# Reading a nanobody interface with ribonuclease H

The target is ribonuclease H from Pseudobutyrivibrio, possibly a single domain of the protein, and the binder is a 116-residue nanobody. Every structure and outcome here is a computed prediction, with no binding measurement behind it.

Target sequence: MAKNNFYAVKNGRNPGIYKTWDECQKNTSGFSGAVFKGFPTLEEAKAYMEFEDSGKWDGALDLPDVYAFTDGSFNATTGVYGFGGFLHYSQVEPDIEIRGNGCDPDEATSRNVAGEVHGAVAAIEKAVELGLSELTIYYDYEGVAKWPTGLWKANKKISQFYVEKYSALKDKIHVKFVHVNAHTGIPGNEAADAMAKEEVGLSK

Starting nanobody: EVQLQASGGGLVQAGGSLRLSCAASRSLSSSYLSGWYRQAPGKQRELVASITSNGRTNYPDSVKGRFAISRDNAENTVYLQMNSLKPEDTAVYYCNTKYWGSGLFWGQGTQVTVSS

Modelled complex:
């Protein structure tokens, strides 16, 4: 059982990272809306603090200057996983398509989650390639945010790959994650979903 | 292919007003960002106004308070109301619109000339 050595307080009397439960409790006990979590390592606590948990995006909120919508898909008949999405970085240049597919048998066991991970990685890598300092990822599958921030344990090959890639990229760009509900009619997510299905041969 | 038709330019005296129109061949209901830009001879194209699908607008200081962008989804048109025009507003004005799914389209320019 992993021991907690750091306690990250996102919302409390004094947000920050603490080394003891007592200090965490002083900042959260009796505080309405307290948000905190314990971690074995400082790196995990820092990742948690960097996660932007502003709630779900409902399509009416302002979009940031640099963002991506990404989504994954899987064709059970062919074993192909894939991803679709768009990176917005300019008002005067077209969005960059974030798309691709693969069929590695070890990754395909994770089905559409393999696509979700590769899509997120591809969006972050593209933003780094362009020299961007920040990126907001609008995602559907919770693992996209929860694995790199340490909220979920990375127990499979695909999630371990994601955490490793994110760890290598996070010092080059600040990434924010914002959850969007699938199938609620949000056009950016629907566009990413349609592209992901096309990549795996499930589109019209 | 989406086509944008910019119109409404012309010659106007300083202090006057013009309204530019940018008619889109595809419904604006799937557009998330529209903008007006201008380019004077020998200068780079610059943002004049932008509007999101939820109505949030943005203007540079040089036109803030004088120009207003709006959109009419029923007419598939984005408008730029230009008031208190100055000779420095003389330029070719271009509109653009971005659609979900990476579609960015530009209209052809319309000339605005403001005489002193």
């Amino acid at each position: 059982m992993a021991k907690n050595n750091f306690y990250a307080v996102k919302n409390g009397r004094n947000p920050g990272i603490y080394k003891t439960w007592d200090e965490c409790q002083k900042n959260t006990s009796g505080f309405s809306g307290a948000v905190f979590k314990g971690f074995p390592t400082l790196e995990e606590a820092k990742a948690y603090m960097e996660f932007e948990d502003s709630g779900k995006w409902d399509g009416a909120l302002d979009l940031p200057d640099v963002y991506a919508f990404t989504d994954g898909s899987f064709n059970a008949t062919t074993g192909v996983y894939g991803f679709g999405g768009f990176l917005h970085y300019s008002q005067v240049e077209p969005d960059i398509e974030i798309r691709g597919n693969g069929c590695d048998p070890d990754e395909a066991t994770s089905r559409n989650v393999a696509g979700e991970v590769h899509g997120a990685v591809a969006a972050i890598e593209k933003a780094v390639e362009l020299g961007l300092s920040e990126l907001t990822i609008y995602y559907d599958y919770e693992g996209v945010a929860k694995w790199p921030t340490g909220l979920w344990k990375a127990n499979k090959k695909i999630s371990q790959f994601y955490v490793e890639k994110y760890s290598a990229l996070k010092d080059k760009i600040h990434v924010k994650f914002v959850h969007v509900n699938a199938h609620t009619g949000i056009p950016g997510n629907e566009a990413a979903d349609a592209m992901a299905k096309e990549e795996v041969g499930l589109s019209k | 292919e989406v086509q944008l038709q910019a119109s409404g330019g012309g010659l106007v005296q300083a202090g006057g007003s013009l309204r530019l129109s940018c008619a889109a061949s595809r419904s604006l209901s799937s557009s998330y960002l529209s903008g007006w830009y201008r380019q004077a001879p020998g200068k780079q194209r610059e943002l004049v106004a932008s509007i999101t699908s939820n109505g949030r607008t943005n203007y540079p200081d040089s036109v803030k308070g004088r120009f207003a962008i709006s959109r009419d989804n029923a007419e598939n048109t984005v408008y730029l109301q230009m008031n208190s025009l100055k000779p420095e507003d003389t330029a070719v004005y271009y509109c653009n619109t971005k659609y979900w799914g990476s579609g960015l389209f530009w209209g052809q320019g319309t000339q605005v000339t403001v005489s002193s």

Residues are numbered sequentially along each chain, not by an antibody scheme.

The starting design sits against the target's S90–D95 loop and the neighbouring strands. In the binder's CDR3, K98 forms a salt bridge with target D95 and hydrogen-bonds to H88 and the backbone of S90 and E93. Binder W100 packs against target W57, F69, P187 and G188, while binder L104 lies along target V92, E93 and P94.

From CDR1, Y32 hydrogen-bonds to target H88 and D95. From CDR2, N54 reaches the backbone of target A60, and R56 pairs with target D62. The framework contributes too, with Y37 and W106 resting on target V92.

Each design is built from, and compared with, the best one so far, called the template. All substitutions are in the binder.

## 1. S30G

S30G leaves predicted binding essentially unchanged. Neither serine nor glycine at this CDR1 position keeps a steady contact with the target, so removing the side chain probably costs nothing. Binder N54 picks up packing against target A60, without evident benefit. The starting design remains the template.

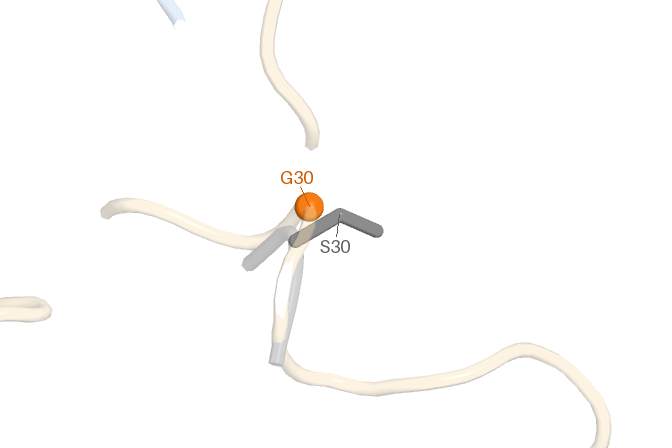
S30G has no target residue close enough to draw; in the close-ups, the old side chain is gray, the new one orange and target residues blue. In every panel, a dashed line is a polar contact in that particular model; the text follows the consensus of the predictions, so the two can differ.

## 2. Y32R

Y32R is a much better predicted binder. The tyrosine hydrogen-bonds to target H88 and D95, whereas the arginine forms a salt bridge with D95, hydrogen-bonds to Y67 and packs against F86. Binder K98 also gains packing on target P94.

A long, positive side chain suits an aspartate flanked by aromatic rings. Still, a substitution removes one residue as well as adding another, and losing the bulky tyrosine may be part of the benefit. This design becomes the template.

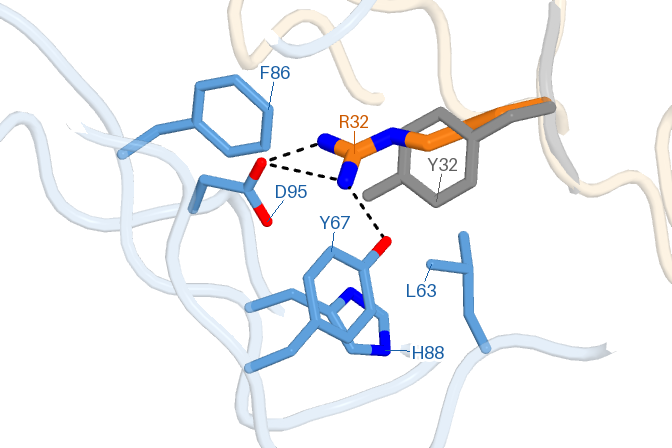
Y32R is shown with target L63, Y67, F86, H88 and D95.

## 3. R32N + N54I + K98R

R32N + N54I + K98R brings a large predicted loss. The variant has no reliable placement on the target, so we can only reason from what the template has. Asparagine cannot keep R32's salt bridge, and isoleucine cannot keep N54's side-chain hydrogen bond. Arginine preserves K98's charge, but its broad, flat end may not fit among target H88, S90, E93 and D95. Any of these could be responsible, and none is kept.

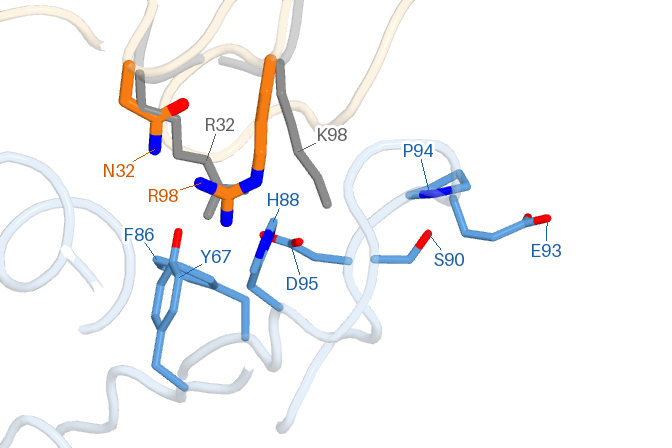
K98R and R32N are laid onto the template's pose, near target Y67, H88, E93 and D95.

## 4. R56T + N58K + S102G

With R56T + N58K + S102G, the modelled interface improves. In CDR2, T56 trades the arginine's salt bridge to target D62 for a hydrogen bond and still packs against it. K58 forms a salt bridge with target D65, where the asparagine had no lasting contact. Binder T52 now also bonds to and packs on D62, and binder N54 reaches the backbone of target G59.

In CDR3, G102 only grazes target D95, against which the serine packed. A plausible reading is that CDR2 now matches the acidic loop better, though the substitutions cannot be credited separately. All three enter the template.

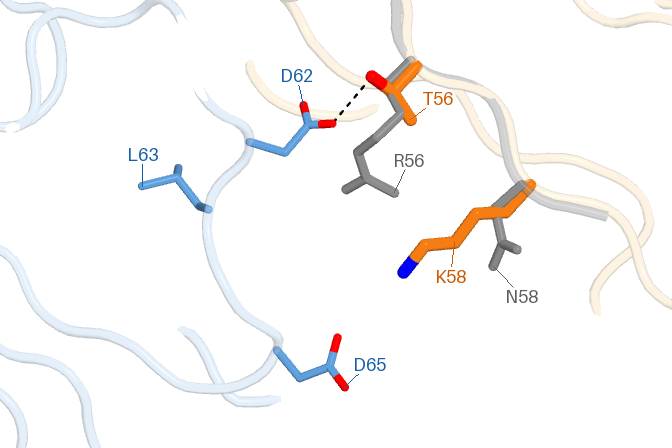
R56T and N58K appear beside target D62, L63 and D65.

## 5. R32P

R32P makes no appreciable difference to predicted binding. Proline gives up the salt bridge to target D95 and the hydrogen bond to Y67, which it merely brushes. Meanwhile, binder K98 shifts its packing from target P94 to D95.

This qualifies design 2: the arginine's contacts are dispensable, at least in this template. Perhaps relief from tyrosine matters more than the charge, or proline compensates by stiffening CDR1. The template retains R32.

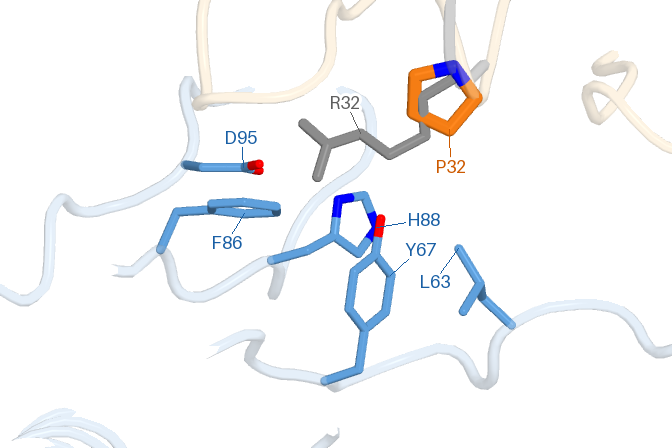
R32P is drawn with target L63, Y67, F86, H88 and D95.

## 6. S50Y + N54L + L104F

S50Y + N54L + L104F is a far poorer predicted binder. Y50 packs against target Q91, which the serine scarcely reaches. L54 lies on target A60, L61 and D62, but gives up the asparagine's hydrogen bonds to the backbone of G59 and L61. F104 covers the same target residues as the leucine.

Elsewhere, binder Y37 loses its hydrogen bond to target Q91, and binder K58 its salt bridge to target D65. The added packing apparently fails to repay the lost polar contacts, and the template stands.

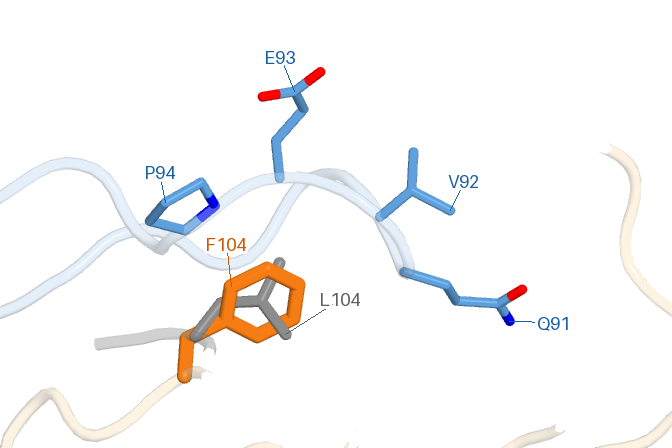
L104F is shown against target Q91, V92, E93 and P94.

## 7. K98H + W100T + G101V

The modelled interface deteriorates sharply with K98H + W100T + G101V, and no dependable pose emerges. Histidine is shorter than lysine and usually neutral, so it is unlikely to sustain the salt bridge with target D95. Threonine cannot span the largely nonpolar patch that W100 covers in the template: target L63, F69, F86, P187 and G188. Valine adds bulk where G101 skims target A191 and M195. These CDR3 changes are all dropped.

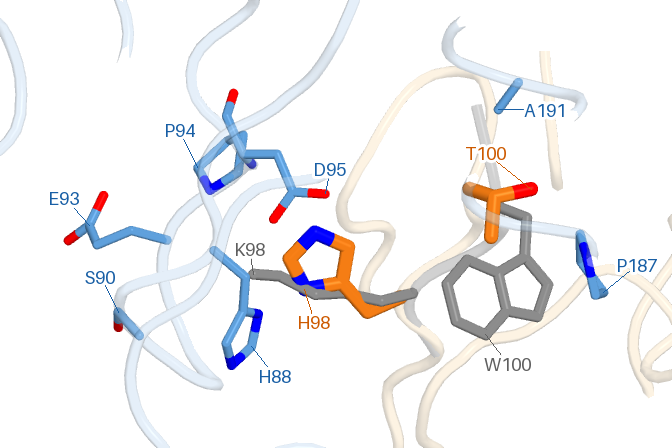
K98H and W100T are overlaid on the template's pose, with target H88, E93, D95, P187 and A191.

## 8. T56L + K58Y + K98R

T56L + K58Y + K98R gives a large predicted loss, leaving the binder's position uncertain. Leucine lacks the hydroxyl that T56 offers target D62, and tyrosine lacks the charge that K58 offers target D65. K98R recurs from design 3, which raises suspicion of it, but the CDR2 changes could suffice on their own. The template is unchanged.

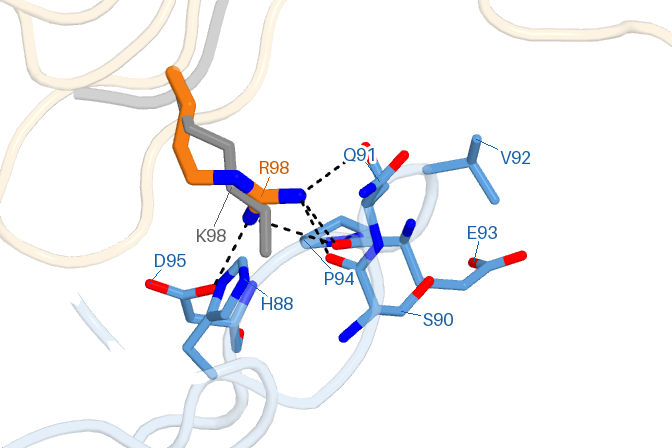
K98R is drawn with target H88 and the S90–D95 loop.

## 9. R32Y + T56H + W100H

R32Y + T56H + W100H makes a much poorer predicted binder, with no trustworthy pose. R32Y undoes the substitution from design 2. Histidine at 56 puts a ring where a compact threonine meets target D62, and at 100 it offers a smaller, more polar surface than tryptophan. Because K98 is untouched, keeping that lysine is evidently not enough. Nothing is carried forward.

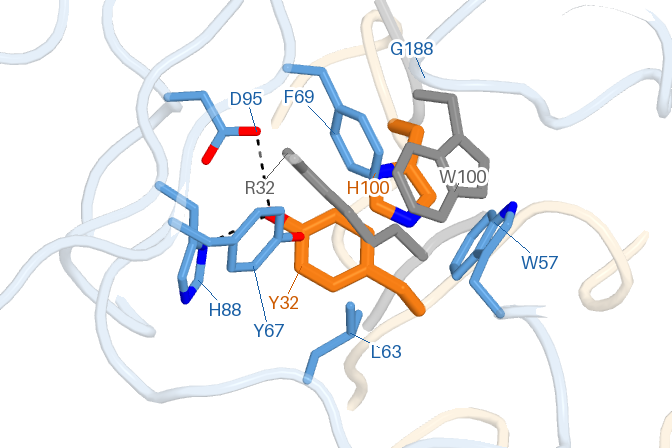
W100H and R32Y are shown among target W57, Y67, F69, H88, D95 and G188.

## 10. R32L + K98R + L104M

For R32L + K98R + L104M, the predicted loss is again large, and the complex cannot be modelled with confidence. Methionine is a fairly mild replacement for the leucine on target V92, E93 and P94, and design 5 shows that position 32 can do without a charge. That makes K98R the leading suspect, although it is not tested alone. The template stays.

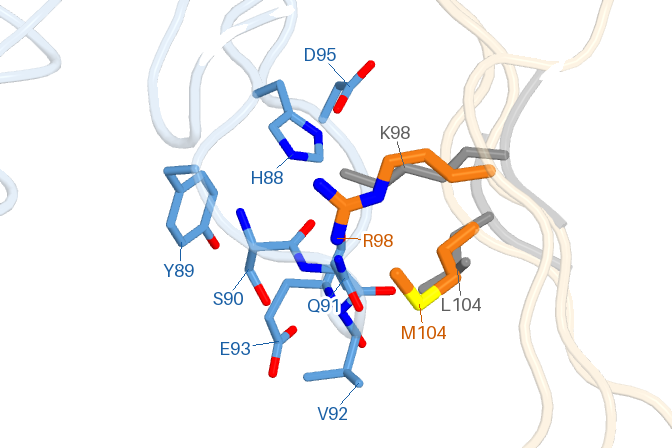
K98R and L104M are placed on the template's pose, beside target H88, V92, E93 and D95.

## 11. R32H + K98Y + W100Y

Under R32H + K98Y + W100Y, the modelled interface deteriorates severely, and no convincing arrangement is found. Both positive side chains that pair with target D95 give way to largely neutral rings. Tyrosine at 100 remains aromatic, but would cover less of the patch around target F86 and P187. The substitutions are discarded.

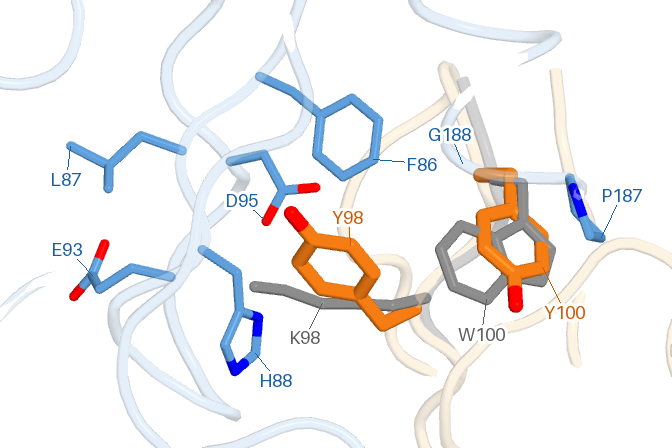
K98Y and W100Y are superimposed on the template's pose, near target F86, H88, D95, P187 and G188.

## 12. R32Y + N96H + K98H

R32Y + N96H + K98H is another far poorer predicted binder, without a credible pose. Target D95 again loses both charged partners. N96H also alters the CDR3 residue that hydrogen-bonds to the backbone of target Q91. Backbone bonds depend on precise distance and direction, which histidines at 96 and 98 may be unable to reproduce. The template is retained.

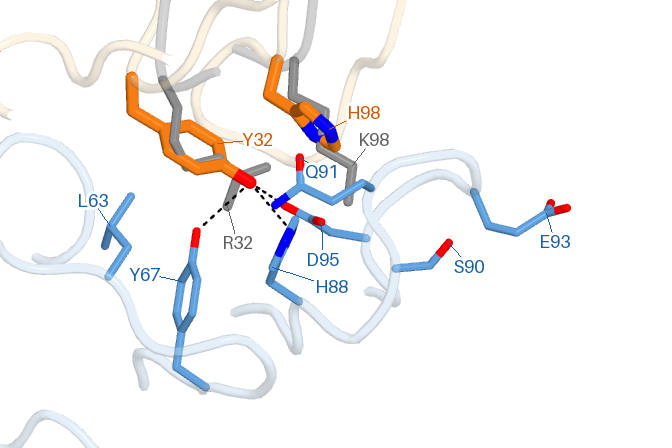
K98H and R32Y appear with target Y67, H88, S90, E93 and D95.

## 13. R32P + N54S + G103D

R32P + N54S + G103D yields a predicted gain. As before, P32 surrenders the arginine's bonds and only brushes target Y67. S54 hydrogen-bonds to target D62, replacing the asparagine's bonds to the backbone of G59 and L61. D103, like the glycine, makes no persistent contact.

Binder G102 gains a backbone-to-backbone hydrogen bond with target D95, and binder K98 packs on D95 instead of P94. Binder T52 loses its packing on target D62. Since R32P alone is neutral, the gain probably involves S54, an indirect effect of D103 on CDR3, or the combination. This design becomes the template.

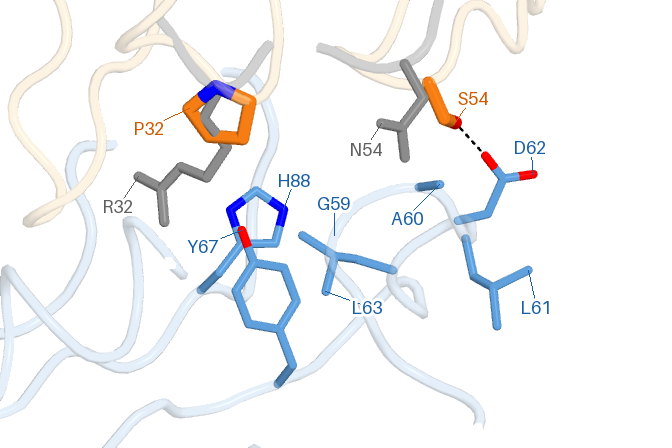
N54S and R32P are drawn with target G59, L61, D62, Y67 and H88.

## 14. S50Y + W100Y + G101Q

S50Y + W100Y + G101Q causes a steep predicted loss, and the binder has no well-defined position. W100Y shrinks the ring on the nonpolar patch. The other substitutions put large side chains where small residues lie close to the target: S50 by target Q91, and G101 by target F86, A191 and M195. Lost coverage and crowding are both plausible causes. None of the changes is adopted.

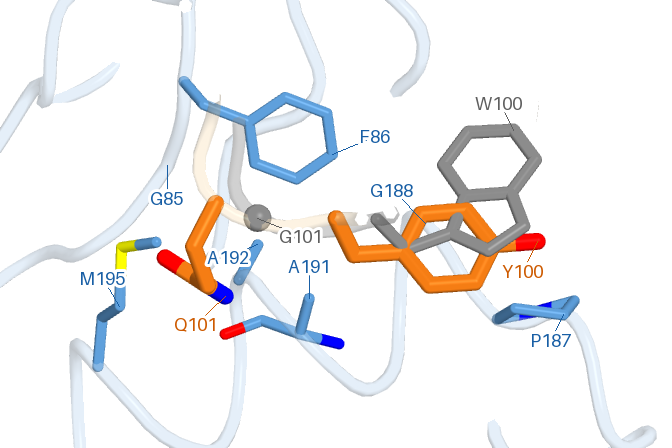
W100Y and G101Q are laid onto the template's pose, near target F86, P187, G188, A191 and M195.

## 15. T52R + T56N + L104H

With T52R + T56N + L104H, the modelled interface deteriorates greatly, leaving no reliable pose. Arginine near target D62 sounds attractive, but it may crowd the space where binder S54 and T56 already bond. Asparagine at 56 changes the reach of the hydrogen-bonding group, and histidine at 104 puts a polar ring against target V92 and P94. The template is kept.

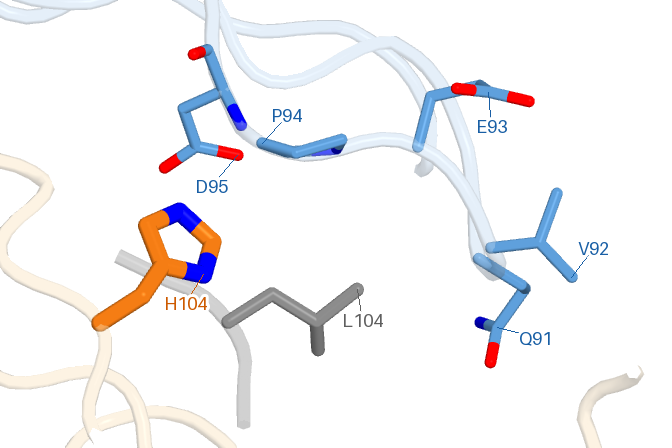
L104H is shown beside target Q91, V92, E93, P94 and D95.

## What this target wants from a binder

The best design is number 13, carrying Y32P + N54S + R56T + N58K + S102G + G103D relative to the start. It is a much better predicted binder than the starting nanobody, and its interface is modelled with confidence.

Final sequence: EVQLQASGGGLVQAGGSLRLSCAASRSLSSSPLSGWYRQAPGKQRELVASITSSGTTKYPDSVKGRFAISRDNAENTVYLQMNSLKPEDTAVYYCNTKYWGGDLFWGQGTQVTVSS

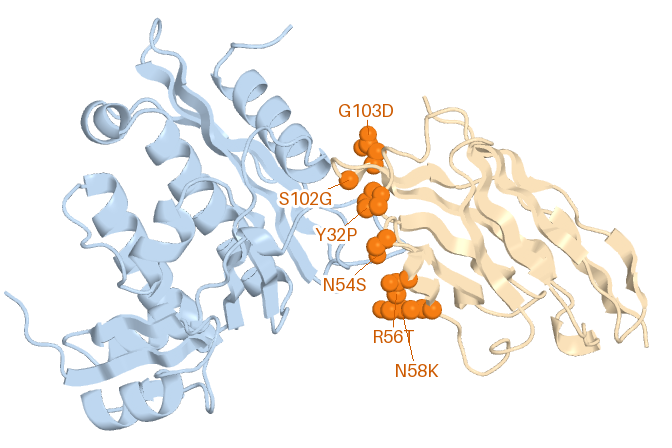
The final complex is shown with the target pale blue, the binder pale orange and side chains that differ from the start as orange spheres.

The predictions favor keeping lysine at binder position 98, for target H88, D95 and the loop backbone, and tryptophan at 100, for the patch around target F69, F86 and P187. Every design that replaces either fares far worse, although always with other substitutions present. Around target Q91–P94, the best design retains the packing of binder L33, L104 and W106 and the hydrogen bonds of Y37 and N96.

Along the acidic loop, the predictions favor small hydroxyl side chains at binder 54 and 56 for target D62, and lysine at 58 for target D65. At binder 32, arginine beats tyrosine, and proline does about as well as arginine. Glycine at 102 accompanies a backbone bond to target D95.

On the same grouped evidence, the predictions argue against hydrophobic residues at binder 54 and 56, added bulk at 50, 52 and 101, and replacing L104. Even the conservative-looking K98R and W100Y appear only in much poorer predicted binders.